Researcher: The target is a DUF4183 domain-containing protein from Paenibacillus: MVGGVIHIRARASLDLTSCKPEKKKKRKSTKAEYVSKTCFFYAISDGDKRCYTEADRTKGYGVQSIPDPETVTFTQVFINGVLQPSTLYRINKGEIIIISKDVPDKGVPIIVQSIRIYKRRLGRG

The starting nanobody, numbered sequentially like the target, is: QVQLVESGGALVQPGGSLRLSCAASGFPLSEYDGRWYRQAPGKEREWVAGMDEEDLETSYEDSVKGRFTISRDDARNTVYLQMNSLKPEDTAVYYCNVEGFFEYWGQGTQVTVSS

Predicted complex (target, then binder):
């Protein structure tokens, strides 16, 4: 009499350690015709001030500026993480002016994102 | 304070060598394409050499290929132009240019190749 059950378990596992759920064929790198570059400015509202200059930047986030809007492709402003219509603010070189009816509450983050898109000049400089 | 400052221009004899430096302050050069231009008296400024920030691919104007080398030292935040086998026609003011979110130019450094 032989009594015994050999329990054979097939293991299935998913690799969830990366954000690459499928293997894609890698293409030889070719450079895009256009380049996108981004510049940030971060400030914290004091609850009263409407005009923020580069001196108001939150320290510790690297190089920050508010470029002349005529030198960039477009600018986006986020208040408390919410993208603002351009009618609620004005951007000049080195400053943002809040012109909405109410000012942001004290402690609310203000972010100016400036984007420059330009044609790559490889080979000509 | 954002600055680009070229240095290293000098008077040299034909066949000599020179290394130009372009030191940046106020921003990281690693985020910018690096380029060298030159302008001889009475002529338009012309492109000499370039380095792409993304993959560090270099390129050169035909008359300097094999003689000039562009390079970058990220620890020193500096772009270089090594110029070998210099000729009288290399005489010019050499300008550093970088382009990324902004575009910056240096003030130039004079290179004179004369016997």
């Amino acid at each position: 009499m032989v009594g015994g059950v050999i329990h054979i378990r097939a293991r299935a596992s998913l690799d969830l350690t990366s954000c690459k759920p499928e293997k894609k064929k890698k293409r030889k790198s070719t450079k895009a015709e256009y380049v996108s570059k981004t510049c940030f400015f971060y400030a914290i509202s004091d609850g009263d001030k409407r005009c923020y200059t580069e001196a108001d930047r939150t320290k510790g986030y690297g190089v920050q500026s508010i470029p002349d809007p005529e030198t960039v492709t477009f600018t986006q402003v986020f208040i408390n993480g919410v993208l603002q219509p351009s009618t609620l603010y004005r951007i000049n070189k080195g400053e943002i002016i809040i012109i909405s009816k109410d000012v942001p509450d004290k402690g609310v983050p203000i972010i100016v994102q400036s984007i420059r898109i330009y044609k790559r000049r490889l080979g000509r400089g | 304070q954002v600055q680009l400052v070229e240095s290293g221009g000098a008077l040299v004899q034909p066949g000599g060598s020179l290394r130009l430096s372009c030191a940046a302050s106020g921003f990281p050069l690693s985020e910018y394409d690096g380029r060298w231009y030159r302008q001889a008296p009475g002529k338009e400024r012309e492109w000499v050499a370039g380095m792409d920030e993304e993959d560090l691919e270099t390129s050169y104007e035909d008359s300097v290929k094999g003689r000039f080398t562009i390079s970058r030292d990220d620890a020193r935040n500096t772009v270089y132009l090594q110029m070998n086998s210099l000729k009288p026609e290399d005489t010019a003011v050499y300008y550093c240019n970088v382009e990324g979110f902004f575009e910056y130019w240096g003030q130039g450094t004079q290179v004179t190749v004369s016997s």

Modeller: Every structure, and every gain, loss or tie in binding, is a computed estimate rather than a measurement.

Researcher: Is E57Q, in CDR2, tolerated without loss of affinity?

Modeller: Yes, predicted affinity is about unchanged. The binder's Glu57 forms a salt bridge with the target's Lys31, and glutamine substitutes a hydrogen bond, so the charge seems dispensable. The starting sequence remains the working design.

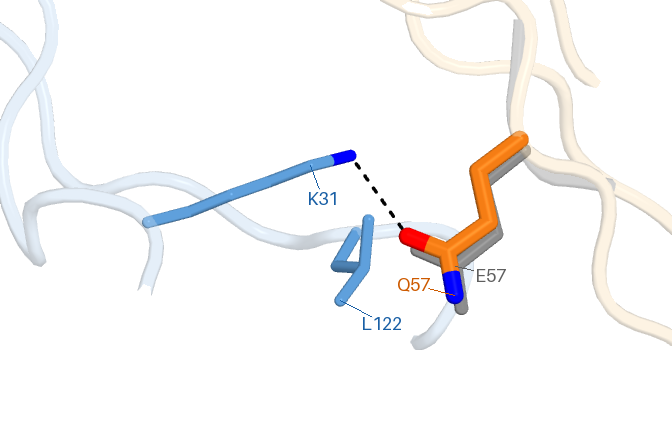
E57Q near target Lys31 and Leu122, with the old side chain gray, the new one orange and target residues blue. Here and below, any dashes link polar atoms that lie close in one sampled model; the text follows the consensus of the predictions, so the two can differ.

Researcher: Would R35Y+D52K likely compromise the binder's hold?

Modeller: Unlikely; the modelled hold tightens, and this becomes the working design. In CDR1, Arg35 presses a positive charge against the target's Arg121, whereas Tyr35 packs there without repulsion and hydrogen-bonds to its backbone. In CDR2, Lys52 trades aspartate's salt bridges to target Lys31 and Arg120 for one to target Glu33, and rests against Leu122 and, despite their like charges, Arg120. The binder's Asp33 and Asn97 also engage Arg120 and Arg121, respectively. Neither mutation can take sole credit.

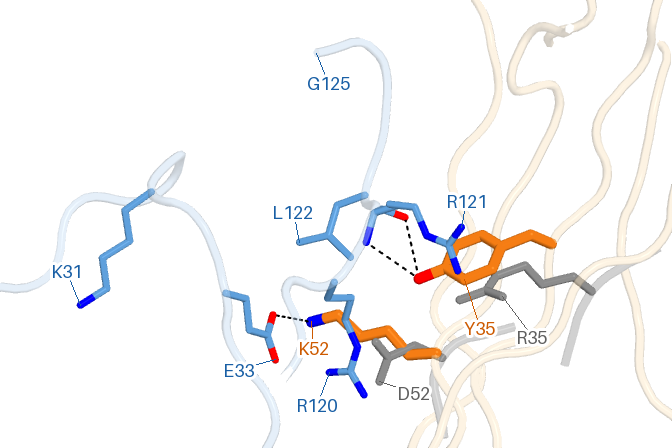
R35Y+D52K with target Glu33, Arg120, Arg121 and Leu122.

Researcher: Does binding rise after S59V+G100I?

Modeller: No, predicted binding falls steeply, with no reliable pose. Ser59 in CDR2 only grazes target Leu122 and Gly123, while Gly100 in CDR3 makes a backbone hydrogen bond to target Arg116. Isoleucine may crowd that close approach, though valine could also contribute.

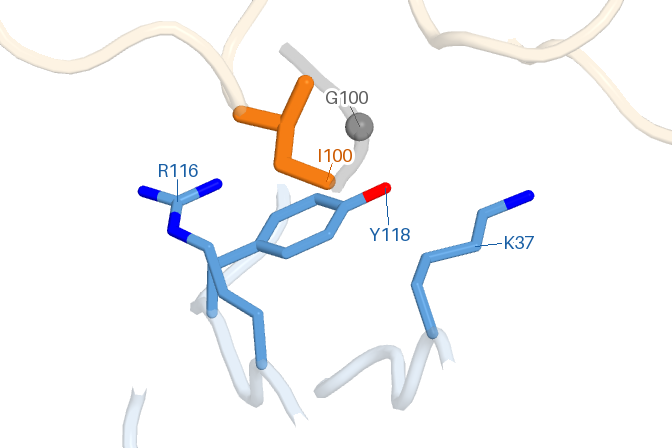
G100I overlaid on the earlier pose, with target Lys37, Arg116 and Tyr118.

Researcher: If the working design acquires S59I+G100D, which way does binding move?

Modeller: Sharply downward, most likely; the model cannot place this binder confidently. Aspartate might seem a natural partner for the target's Arg116, but the position may need glycine's small size or flexibility. Ile59 clouds that inference.

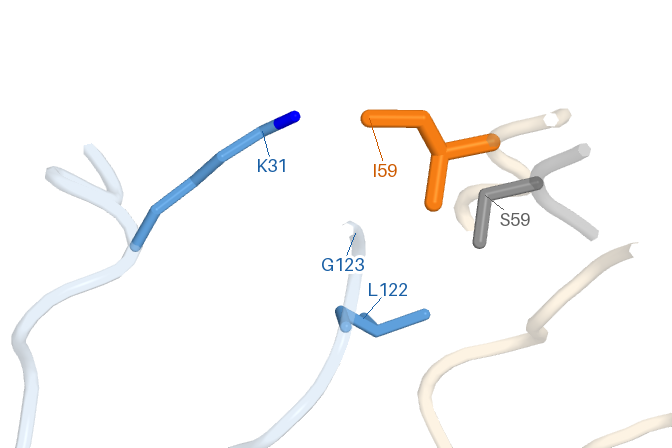
S59I beside target Lys31, Leu122 and Gly123.

Researcher: Is the effect of E53D on affinity positive, negative or null?

Modeller: Essentially null in the prediction. The shorter CDR2 acid keeps the salt bridge to target Lys37 and adds one to Arg120, with no evident benefit. Glu53 stays.

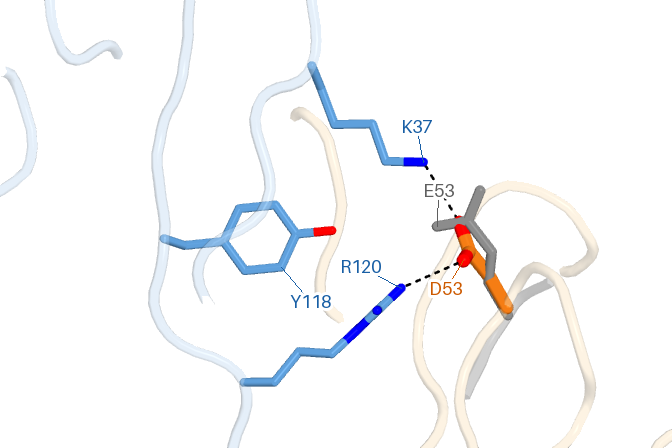
E53D with target Lys37, Tyr118 and Arg120.

Researcher: Is Y35R+E99D tolerated?

Modeller: No, predicted affinity drops. Arg35 keeps the backbone hydrogen bond but brings back the like charge beside target Arg121. In CDR3, Glu99 bridges target Arg116 and Arg121, while the shorter aspartate reaches only Arg116. The binder's Tyr37 and Asn97 also lose their hydrogen bonds to Arg121, so both mutations plausibly disturb its surroundings.

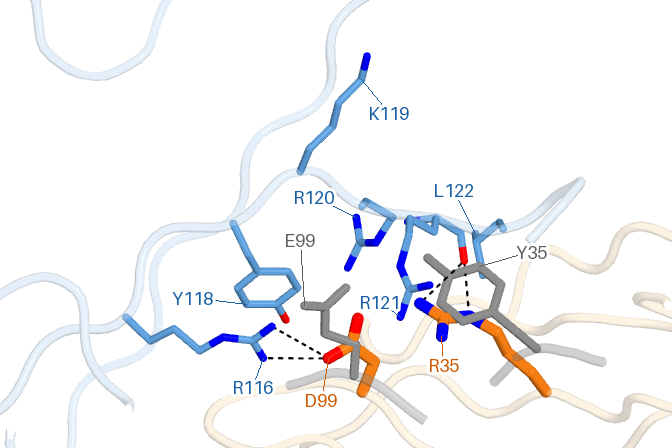
Y35R+E99D with target Arg116, Tyr118 and Arg121.

Researcher: Would Y35G+F101T loosen the hold?

Modeller: Yes, the modelled hold weakens severely and the pose shifts. Gly35 offers the target's Arg121 no side chain. Phe101 in CDR3 covers a broad target patch including Lys37, Thr38, Cys39, Pro67, Val72 and Ser114, of which threonine retains only Val72. New contacts elsewhere apparently cannot compensate.

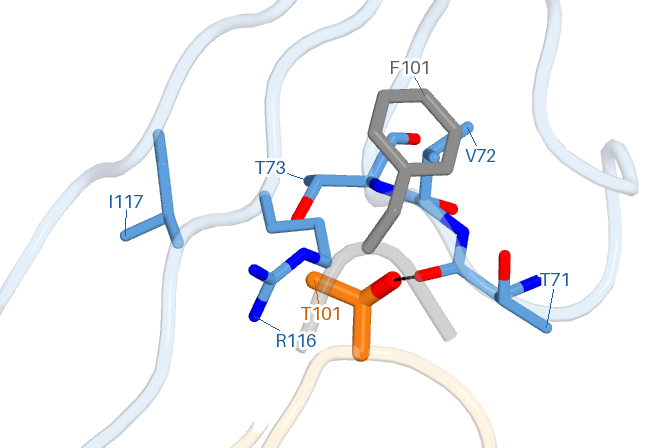
F101T with target Thr71, Val72 and Arg116, the old binder overlaid on the new pose.

Researcher: Determine whether binding rises after D55T+S59D.

Modeller: Yes, it rises in the model, and both CDR2 mutations join the working design. Position 55 has no lasting target contact either way, while Asp59 settles against the target's Leu122, which serine only brushes. An acid may suit this arginine-rich stretch, but the pair's contributions cannot be separated.

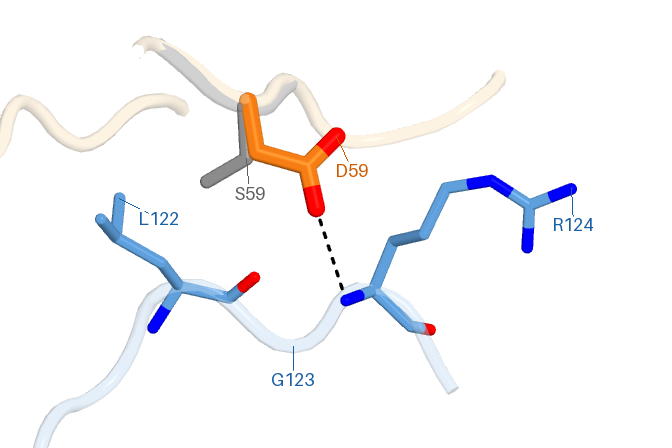
S59D with target Leu122, Gly123 and Arg124, the old binder overlaid on the new pose.

Researcher: Suppose the working design acquires D33N. Where does binding go?

Modeller: Far downward in the prediction, leaving no dependable pose. Asp33 in CDR1 lies against the target's Arg120 and forms a salt bridge with it. Asparagine is similar in size but neutral, which suggests the charge matters.

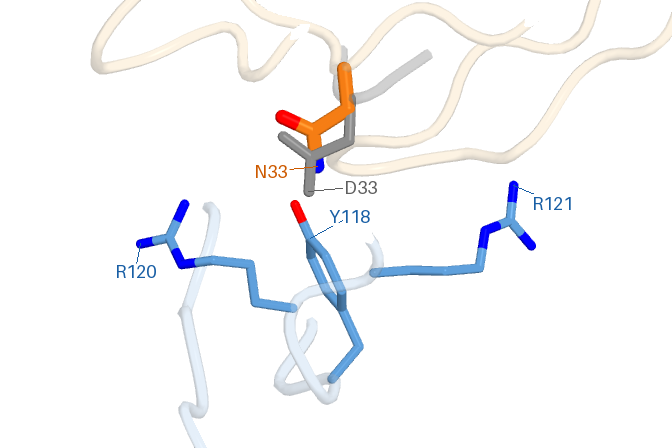
D33N with target Tyr118, Arg120 and Arg121.

Researcher: Is the effect of N97F+G100R positive, negative or null?

Modeller: Strongly negative, as computed, and the placement is uncertain. Both sit in CDR3. Phenylalanine cannot reproduce Asn97's hydrogen bond to target Arg121, and Arg100 would bring bulk and positive charge beside target Arg116. Either could be responsible.

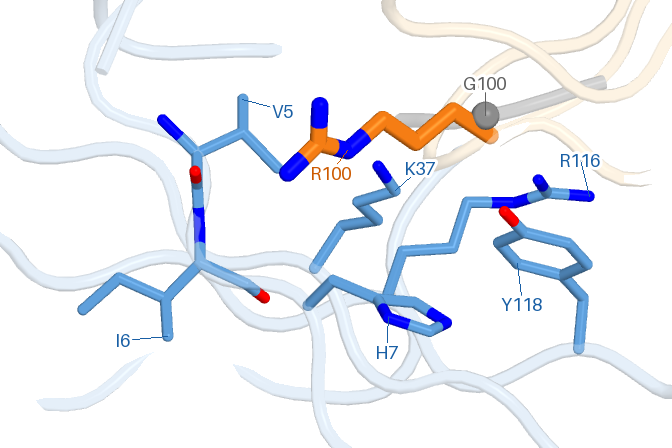
G100R overlaid on the earlier pose, with target Lys37, Arg116 and Tyr118.

Researcher: Is E99Y+F102L, in CDR3, tolerated without loss of affinity?

Modeller: No, the predicted loss is large and the binder shifts. Tyr99 touches target Arg121 and hydrogen-bonds to the Lys119 backbone, but gives up glutamate's salt bridges to Arg116 and Arg121. Leu102 loses phenylalanine's contact with target Pro67, and the binder's Asp33 parts from Arg120. The missing charge pairs probably matter.

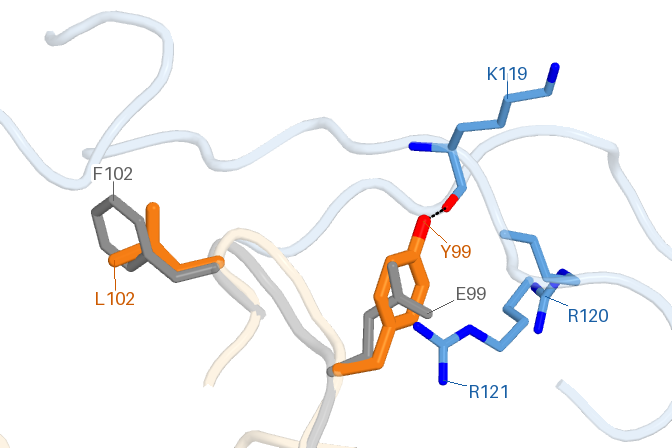
E99Y+F102L with target Lys119, Arg120 and Arg121, the old binder overlaid on the new pose.

Researcher: Would F101M likely compromise the hold?

Modeller: Unlikely; the predicted hold tightens, so Met101 enters the working design. It keeps the ring's contacts with target Lys37, Thr38, Cys39 and Ser114 while giving up others, including Pro67 and Val72. The binder's Glu99 gains a backbone hydrogen bond to target Tyr118. Perhaps the flexible chain lets CDR3 seat better; contact area alone does not explain the gain.

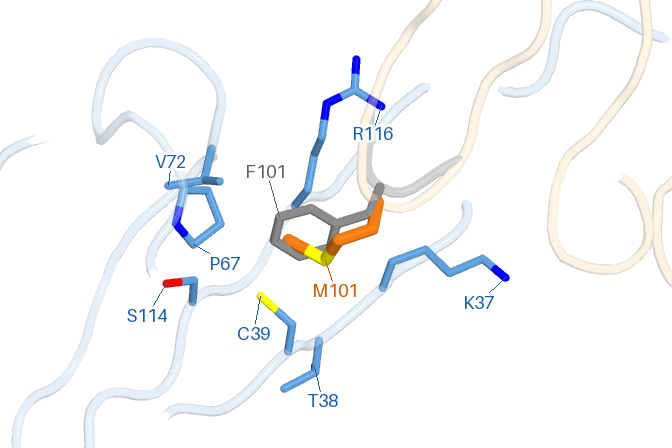
F101M with target Lys37, Thr38, Cys39, Pro67, Val72 and Ser114.

Researcher: Does binding rise after Y35D?

Modeller: No, computed binding falls a long way. Despite its opposite charge, aspartate scarcely reaches the target's Arg121. Tyrosine's packing and hydrogen bond disappear, as does the bond from framework Trp47 to that arginine's backbone. Reach seems more valuable here than charge.

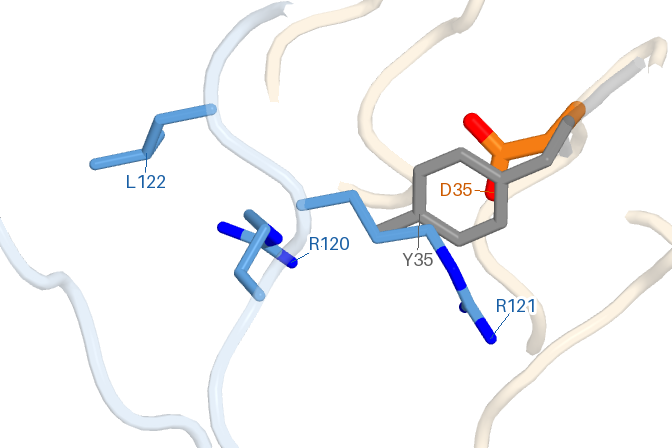
Y35D with target Arg120, Arg121 and Leu122.

Researcher: If the working design takes Y35A instead, which way does binding move?

Modeller: Steeply downward, most likely, with no trustworthy pose. A methyl group can neither cover the target's Arg121 nor hydrogen-bond to it. This suggests Tyr35 contributes actively, beyond replacing a repulsive arginine.

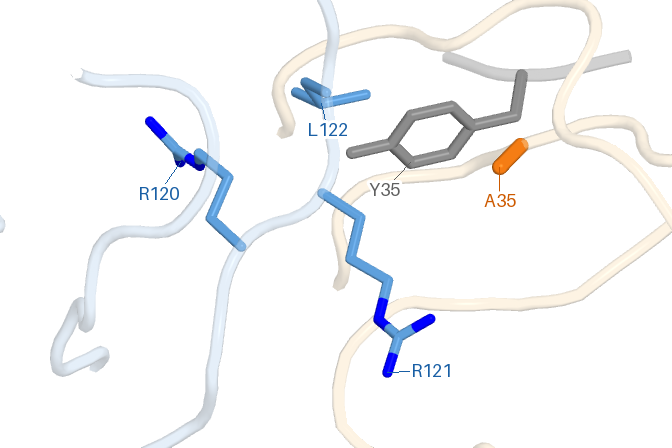
Y35A with target Arg120, Arg121 and Leu122.

Researcher: Is the effect of D33W positive, negative or null?

Modeller: Heavily negative in the model, which finds no convincing pose. Tryptophan can stack on arginine, but it removes the salt bridge to target Arg120 and adds considerable bulk. As with asparagine, the lost charge is a likely cause.

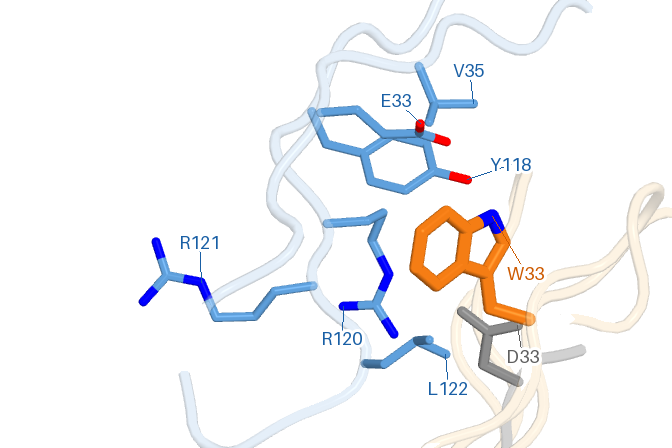
D33W with target Glu33, Tyr118, Arg120 and Arg121.

Researcher: Is M51L+M101V tolerated?

Modeller: No, predicted affinity drops sharply. Position 51 in CDR2 only skims target Leu122 with either residue. Short, branched Val101 keeps just Cys39 of methionine's target patch, and the binder's Glu31 loses its backbone hydrogen bond to target Lys37. Valine is the likelier cause, though it is not tested alone.

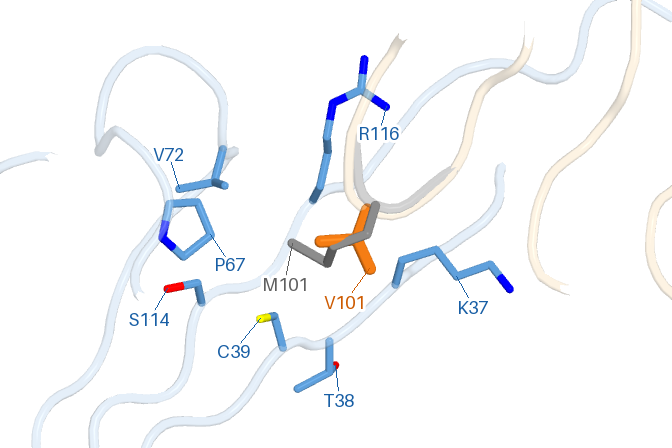
M101V with target Lys37, Thr38, Cys39 and Ser114.

Researcher: Would Y35M+G50R compromise the hold?

Modeller: Yes, badly in the prediction, and no pose is credible. Methionine lacks tyrosine's ring and hydroxyl for engaging target Arg121. Gly50 in CDR2 lightly touches target Leu122, and arginine there may be too large and too positive for the neighbourhood. The blame cannot be divided.

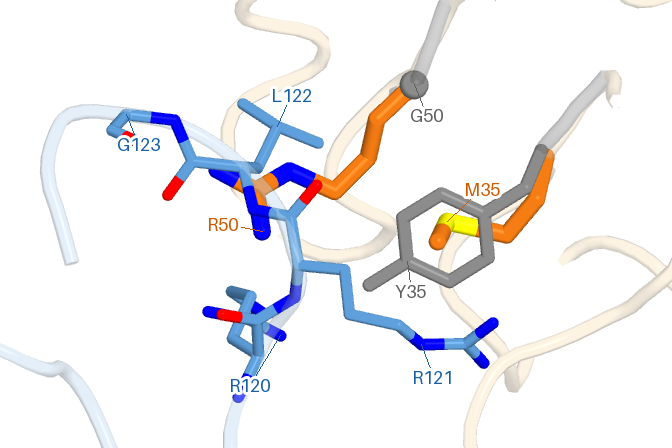
Y35M+G50R overlaid on the earlier pose, with target Arg120, Arg121 and Leu122.

Researcher: Determine whether binding rises after E54S+N97A.

Modeller: No, it falls in the model. Ser54 in CDR2 escapes a like charge near target Glu33 but forfeits the salt bridge to Arg120. Ala97 cannot hydrogen-bond to target Arg121, and the binder's Trp47 loses its bond there too. Those losses appear to outweigh the relief.

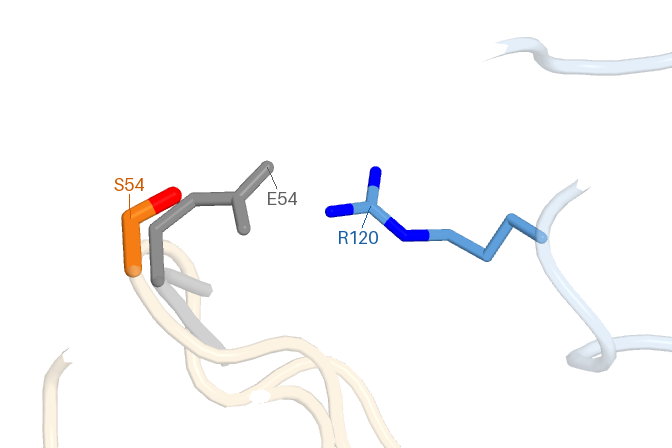
E54S beside target Arg120.

Researcher: Which design comes out best, and what does this target want?

Modeller: The best carries R35Y+D52K+D55T+S59D+F101M, with a confidently modelled interface and far better predicted binding than the start: QVQLVESGGALVQPGGSLRLSCAASGFPLSEYDGYWYRQAPGKEREWVAGMKEETLETDYEDSVKGRFTISRDDARNTVYLQMNSLKPEDTAVYYCNVEGMFEYWGQGTQVTVSS

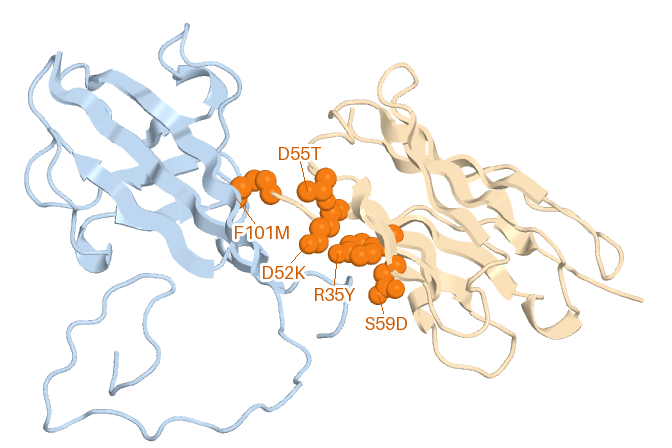
The final complex, with the target pale blue, the binder pale orange and changed side chains as orange spheres.

Modeller: The predictions favor a binder that surrounds the target's arginines with acids and hydrogen-bonding groups. The binder's Asp33 and Glu54 pair with Arg120, Glu99 spans Arg116 and Arg121, and Glu103 also pairs with Arg121. That arginine is further held by the binder's Tyr35, Tyr37, Trp47 and Asn97. Single mutations give the clearest support for an acid at 33, tyrosine over small residues at 35, and methionine over phenylalanine at 101, against the target's Lys37 to Cys39 strand.

Around this core, the models favor binder Lys52 facing target Glu33 and binder Asp59 beside target Leu122 and Gly123, though each arrives with a second mutation. Positions 53 and 57 accept the conservative swaps tried.

Avoid neutralizing Asp33 or shrinking Tyr35. On the weaker evidence of paired mutations, the predictions also discourage replacing Gly100 or Glu99, putting short branched residues at 101, removing polar partners at 54 and 97, and adding arginine beside the target's own.